A phenylalanine at the end of a helix was the landmark of this site on bacterial thioredoxin, with a valine beside it and loops bearing more aromatic residues nearby. The binder was a nanobody, numbered here sequentially along its chain, as is the target. All structures and binding effects below were inferred by computation, and none was observed experimentally.

Target sequence: MEHLTLDTFKTKVFDFENSKEWKFEGDKPCIIDFYADWCGPCKMVAPILEELSKEYDGKVDIYKIDTEKEQELAGVFGIRSIPSILFVPMNAQPQMAAGALPKNAFEQAIKEVLSVEK

Starting nanobody: QVQLQESGGGLVQAGGSLRLSCAASGSISSFISATWYRQAPGKQREWVATMIGETLTMYASSVEGRFTLSRDNAKNTVYLQMNSLKPEDTAVYYCNLFYKRRSYWGQGTQVTVSS

The predicted pose of the binder on its target:
């Protein structure tokens, strides 16, 4: 799974420094995992996202953001607890889920928020 | 220098509404994002809602459909409109502003929802 930096976030997701209006830059719906290495619940989410990345290859992009390295991104999104999961559809506002999710909750969000069938 | 003042808290009956304000010194149009958190006694601080730029708004599932973020650039103020309030919304509400790579916090405003 690809890690986003401030610069790659702006090119692949949303250039919040140059746009006051939401505009998704990607060509597929995506999931973004805000995490840190010290976070126990984040470690439980990581293998679920690895499985989903393979199962939805070519349909949903799955990214990670290390909040220890990307403190500006964490600040912009108001991340004060981890994991925080961002679901980015093609044609609607993104939605944030705070906390770890089981696999079936991810699958339901992919279907209902991202509008992607397996 | 940016300073934040929260206001609009108070006591309200369940089902009622309140509008919280977060007033910033300087131009509010120069900040990147604003976030509301809340903390009930004995509980951890909880994310409520985030606004990025002028149009991106995101809400915790517990408040989605009931709370609405907006901003008034002329008054340098971010608002949290809270409708259909429940006793579980009782908390101190804090505004955080991300401006020029730094976070700024207000002092908090108490919201109490009676049954």
């Amino acid at each position: 799974m690809e890690h986003l930096t401030l610069d790659t976030f702006k090119t692949k997701v949303f250039d919040f420094e140059n746009s006051k209006e939401w505009k998704f830059e990607g060509d597929k719906p995506c999931i973004i995992d805000f995490y840190a290495d010290w976070c126990g619940p984040c470690k439980m989410v990581a293998p679920i996202l690895e499985e989903l990345s393979k199962e939805y290859d070519g349909k949903v992009d799955i990214y990670k953001i290390d909040t220890e390295k990307e403190q500006e991104l964490a600040g912009v999104f108001g991340i004060r607890s981890i994991p925080s999961i961002l679901f980015v559809p093609m044609n609607a506002q993104p939605q944030m889920a705070a906390g770890a999710l089981p696999k079936n909750a991810f699958e339901q969000a992919i279907k209902e928020v991202l509008s992607v069938e397996k | 220098q940016v300073q934040l003042q929260e206001s609009g808290g108070g006591l309200v009956q369940a089902g009622g509404s309140l509008r919280l304000s977060c007033a910033a010194s300087g131009s509010i149009s120069s900040f990147i994002s604003a976030t509301w958190y809340r903390q009930a006694p004995g509980k951890q601080r909880e994310w409520v809602a985030t606004m990025i730029g002028e149009t991106l708004t995101m809400y915790a599932s517990s408040v989605e459909g009931r709370f609405t973020l907006s901003r008034d650039n002329a008054k340098n103020t971010v608002y949290l409109q809270m409708n259909s309030l429940k006793p579980e919304d009782t908390a101190v509400y804090y505004c955080n502003l991300f401006y020029k790579r730094r976070s700024y916090w207000g002092q908090g405003t108490q919201v109490t929802v009676s049954s």

The first variant changed I to Y at position 52 and T to D at position 55, both in CDR2, and ranked far worse than the start. I52 had rested against the target's V76 and F77, while T55 had hydrogen-bonded to the target's W22 backbone. No reliable pose emerged, so a bulky ring and a new charge were only suspects.

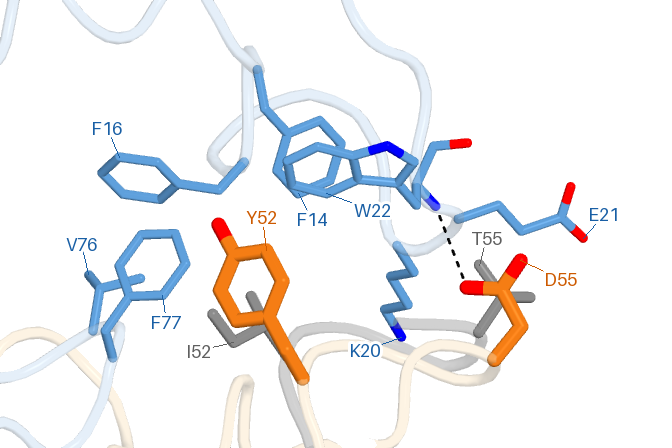
Binder edits I52Y and T55D near target W22, V76 and F77, with old side chains gray, new ones orange and target residues blue. Dashes in these pictures mark polar contacts in a single prediction; the text goes by what most predictions agree on, which may be fewer bonds.

Changing S to Y at position 29 in CDR1 and R to N at position 101 in CDR3 gave a poorer predicted binder. Neither residue at 29 engaged the target steadily. R101 had formed a salt bridge with target E72, which the short, neutral asparagine hardly reached, making that loss the likelier cause.

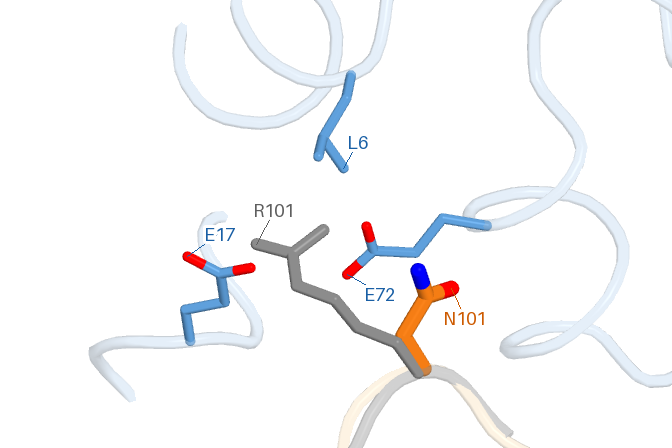
The R101N edit beside target E72.

With G to Q at position 53 and T to A at position 55, computed binding went down. Q53 gained a hydrogen bond to the target's F16 backbone, but alanine, lacking a hydroxyl, lost the one to W22. A backbone bond to target K20 also shifted from binder E54 to A55, suggesting that CDR2 had rearranged.

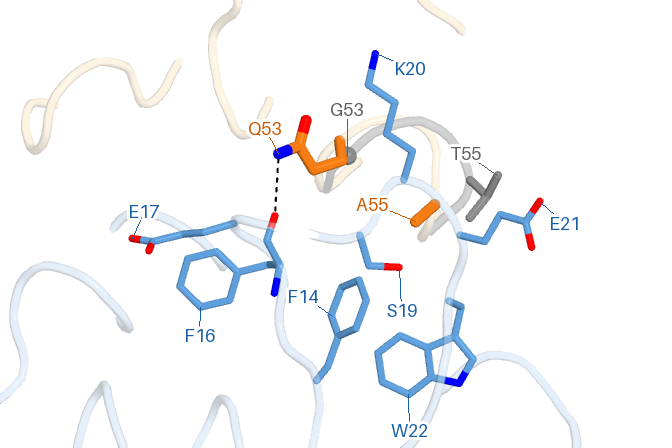
T55A and G53Q near target F16, K20 and W22.

I to M at position 52 with T to Y at position 57 was predicted to be strongly deleterious. T57 had only grazed target Q93, whereas I52 had lain against the hydrophobic V76 and F77. The variant could not be placed with confidence, leaving the cause unresolved.

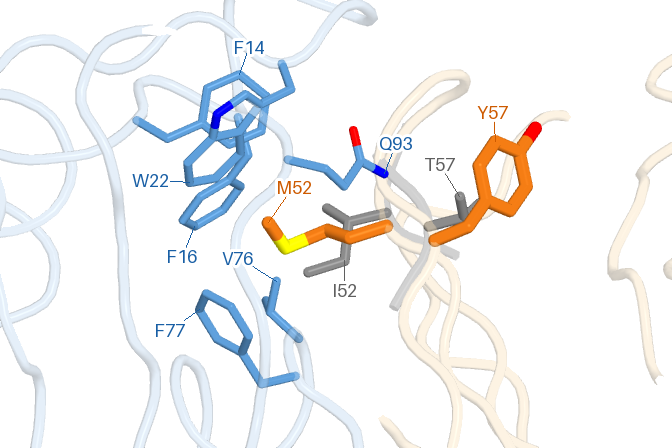
I52M and T57Y near target V76, F77 and Q93.

S to T at position 33 with F to L at position 98 was far inferior by the score. In CDR1, S33 had hydrogen-bonded to the target's V76 backbone, and in CDR3, F98 had covered target E72, G75 and V76. No dependable pose was found. An added methyl may have crowded the helix, or leucine may have covered it less well.

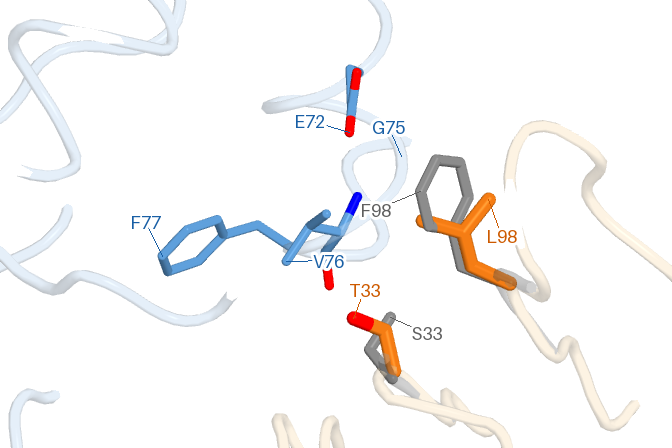
F98L and S33T, laid onto the earlier design's pose, near target E72, G75 and V76.

G to R at position 53 with T to I at position 57 ranked better. Where glycine had scarcely met target K20, arginine lay along F16, S19 and K20 and hydrogen-bonded to the backbones of F16 and S19. Its length and hydrogen-bond donors plausibly suited the loop's carbonyls. I57 added a bond from its own backbone to target Q93, although binder T50 lost its bond to F77. Both edits were carried forward in the new best design so far.

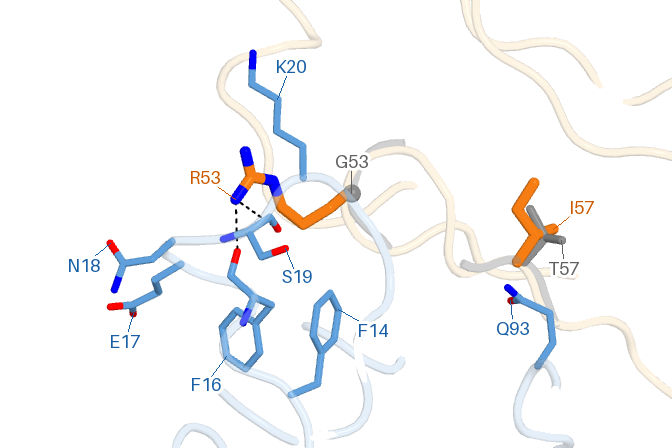
G53R and T57I near target F16, S19, K20 and Q93.

On that background, I to F at position 52 and I to V at position 57 sent computed binding sharply down. With no trustworthy pose, the fate of the contacts to target V76, F77 and Q93 was unknown. An aromatic ring may have fitted poorly at 52, though the valine could have contributed.

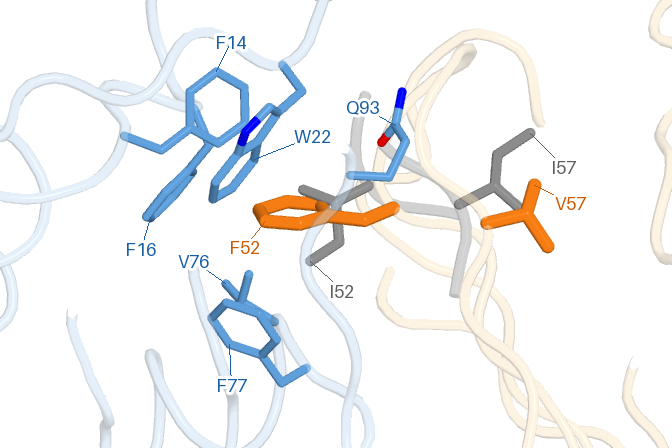
I52F and I57V near target V76, F77 and Q93.

S to A at position 33 with I to L at position 52 made a much poorer predicted binder. Leucine kept target V76 and F77 and also reached F14 and F16. Alanine still touched V76 but could not hydrogen-bond to its backbone. The wider hydrophobic contact seemingly failed to offset the missing bond, or leucine's shape carried its own cost.

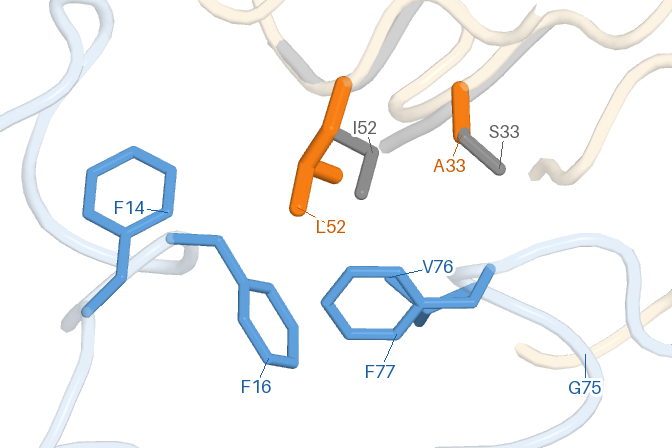
I52L and S33A near target F14, F16, V76 and F77.

I to Q at position 32 in CDR1 with F to Y at position 98 ranked far worse. Tyrosine retained the phenylalanine's contacts, but glutamine kept only target V76 and let go of F16. Binder R53 also lost much of its hold on the target loop. A polar side chain may have been a poor partner for F16.

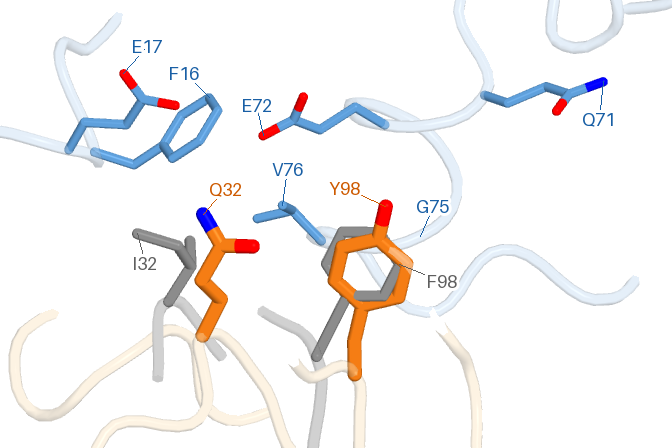
F98Y and I32Q near target F16, E72 and V76.

L to I at position 56 with Y to R at position 59, both in CDR2, was predicted to be highly deleterious. Isoleucine met the same target residues as leucine, F14, W22 and P94, and neither side chain at 59 made steady contact. The contacts did not explain this result.

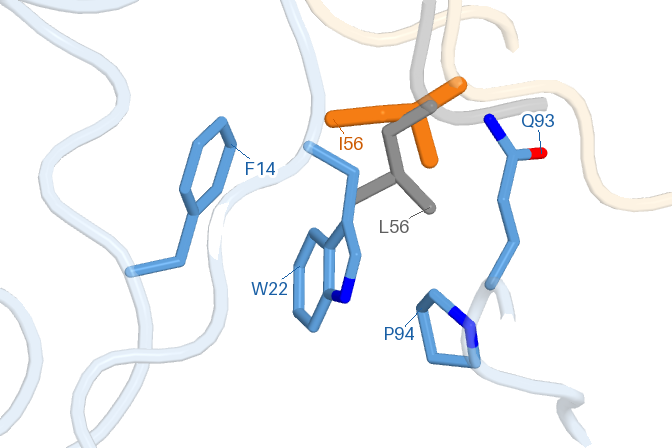
L56I among target F14, W22 and P94.

T to S at position 35 in CDR1 with T to V at position 50 in CDR2 was inferior by the score. Serine gave up threonine's contact with target G78, while position 50 only brushed V76 and F77 either way. Binder M58 gained contacts with target L86 and Q95, but the lost methyl at 35 may have mattered more.

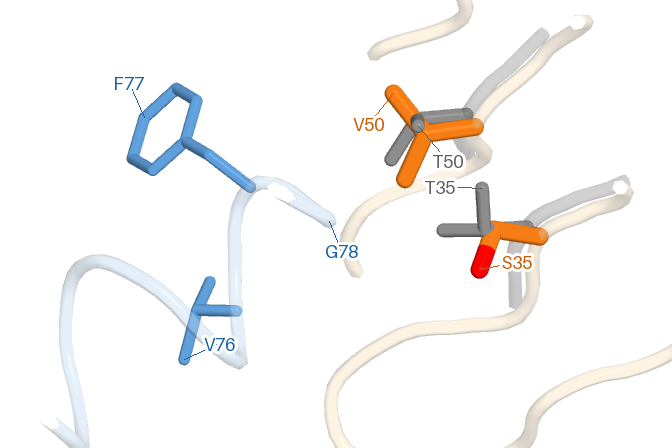
T50V and T35S near target V76, F77 and G78.

After R to F at position 53 and T to S at position 55, computed binding went far down. Serine preserved the bond to target W22 and added one to K20, as binder E54 lost its own. Phenylalanine still touched target F16 and K20, but its ring could not replace arginine's hydrogen bonds, a plausible source of the drop.

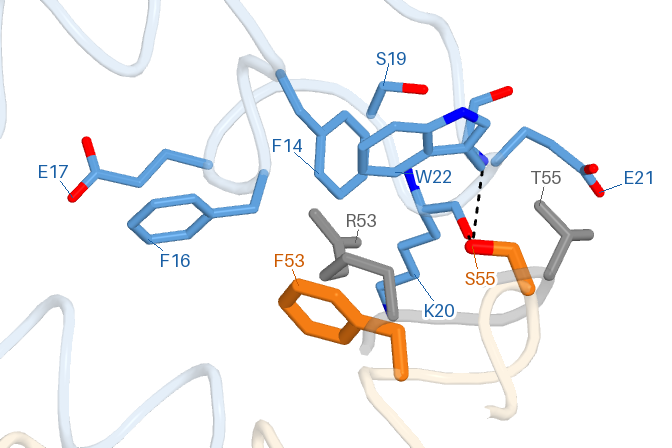
T55S and R53F near target F16, S19, K20 and W22.

I to W at position 32 with M to I at position 58 was predicted to be beneficial. Tryptophan kept target F16 and V76 and extended to E17. In CDR2, I58 stayed on target F77 and exchanged P94 for Q95 and M96. Elsewhere, binder T50 regained its bond to F77, I52 reached F14, and R53 added a bond to the E17 backbone. The interface appeared to fit more snugly, though neither edit could be credited alone. Both were kept in the new best design so far.

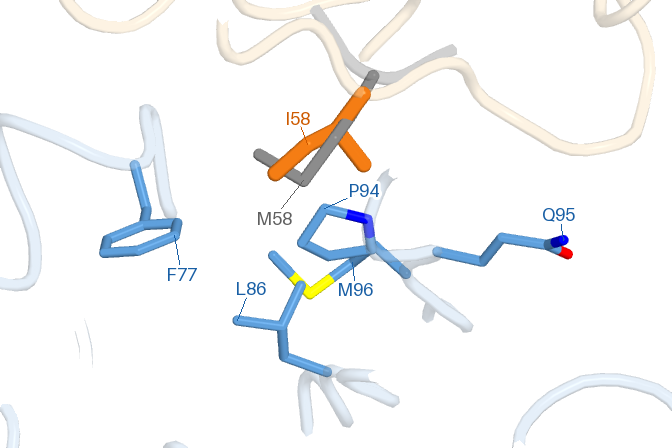
M58I near target F77, P94, Q95 and M96.

Against that design, R to V at position 53 with F to Y at position 98 ranked worse. Y98 gained a hydrogen bond to target E72. Valine still lay against the target loop but made none of arginine's bonds to F16, E17 and S19, which probably outweighed the gain.

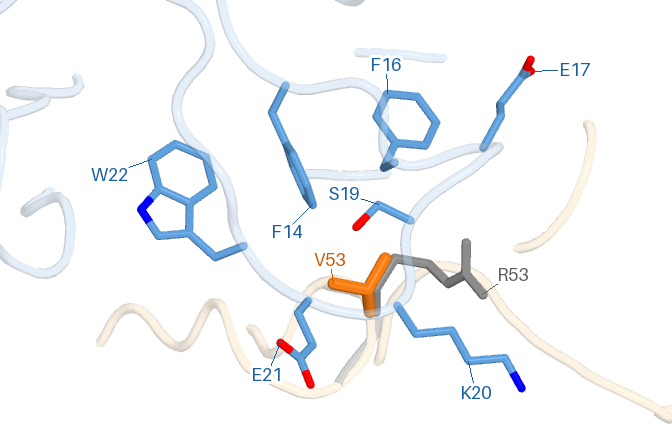
R53V near target F16, E17, S19 and K20.

S to M at position 33 with F to I at position 98 gave a far poorer predicted binder. No confident model of the complex resulted. Methionine lacked the hydroxyl that had bonded to target V76, and isoleucine lacked the flat ring that had covered the helix, so either could have been responsible.

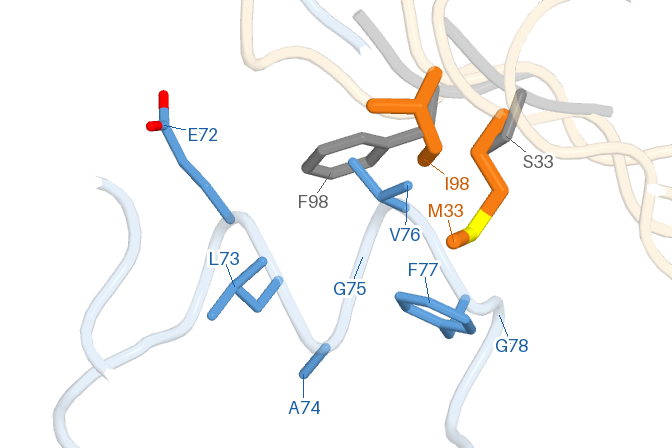
F98I and S33M, laid onto the earlier design's pose, near target E72, G75 and V76.

R to L at position 53 with Y to R at position 59 was much inferior by the score. Leucine touched the target loop broadly but formed no hydrogen bonds, and binder E54 lost its backbone bond to K20. Position 59 only skimmed target M96 before and after. Both variants carrying R59 fared badly, so the loss could not be assigned to leucine alone.

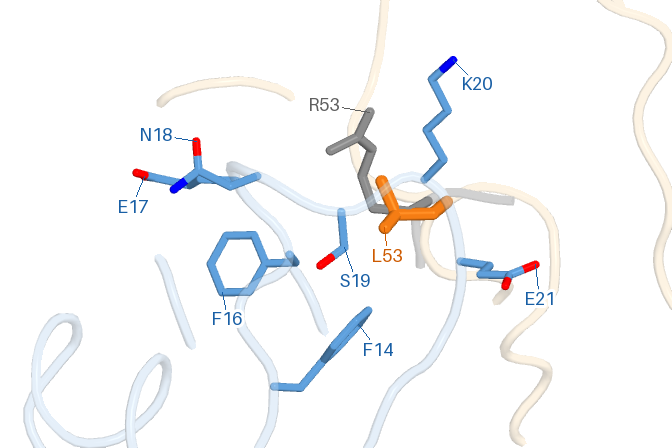
R53L near target F16, E17, S19 and K20.

The best design overall carried W32, R53, I57 and I58. It ranked far better than the start, and its interface was predicted with confidence.

Final nanobody: QVQLQESGGGLVQAGGSLRLSCAASGSISSFWSATWYRQAPGKQREWVATMIRETLIIYASSVEGRFTLSRDNAKNTVYLQMNSLKPEDTAVYYCNLFYKRRSYWGQGTQVTVSS

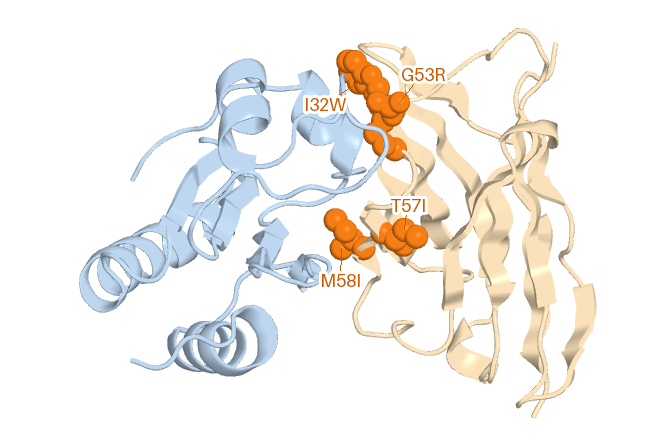
The final complex, with the target pale blue, the binder pale orange and side chains that differ from the start as orange spheres.

The predictions favored hydrophobic cover for the target's F14, F16, W22, V76 and F77, supplied by the binder's W32, I52, L56, I58 and F98. Around that core they favored hydrogen bonds to the target backbone: a small hydroxyl at 33 for V76, threonine at 55 for W22, and a long donor, arginine, at 53 for F16, E17 and S19. Threonine at 35 against target G78 and a positive charge at 101 facing target E72 also seemed worth keeping.

The predictions disfavored hydrophobic replacements for R53, a polar residue at 32, arginine at 59, and every substitution tried at 33, 52, 55 and 98, even conservative ones. Because the edits came in pairs, these remained inferences about individual positions.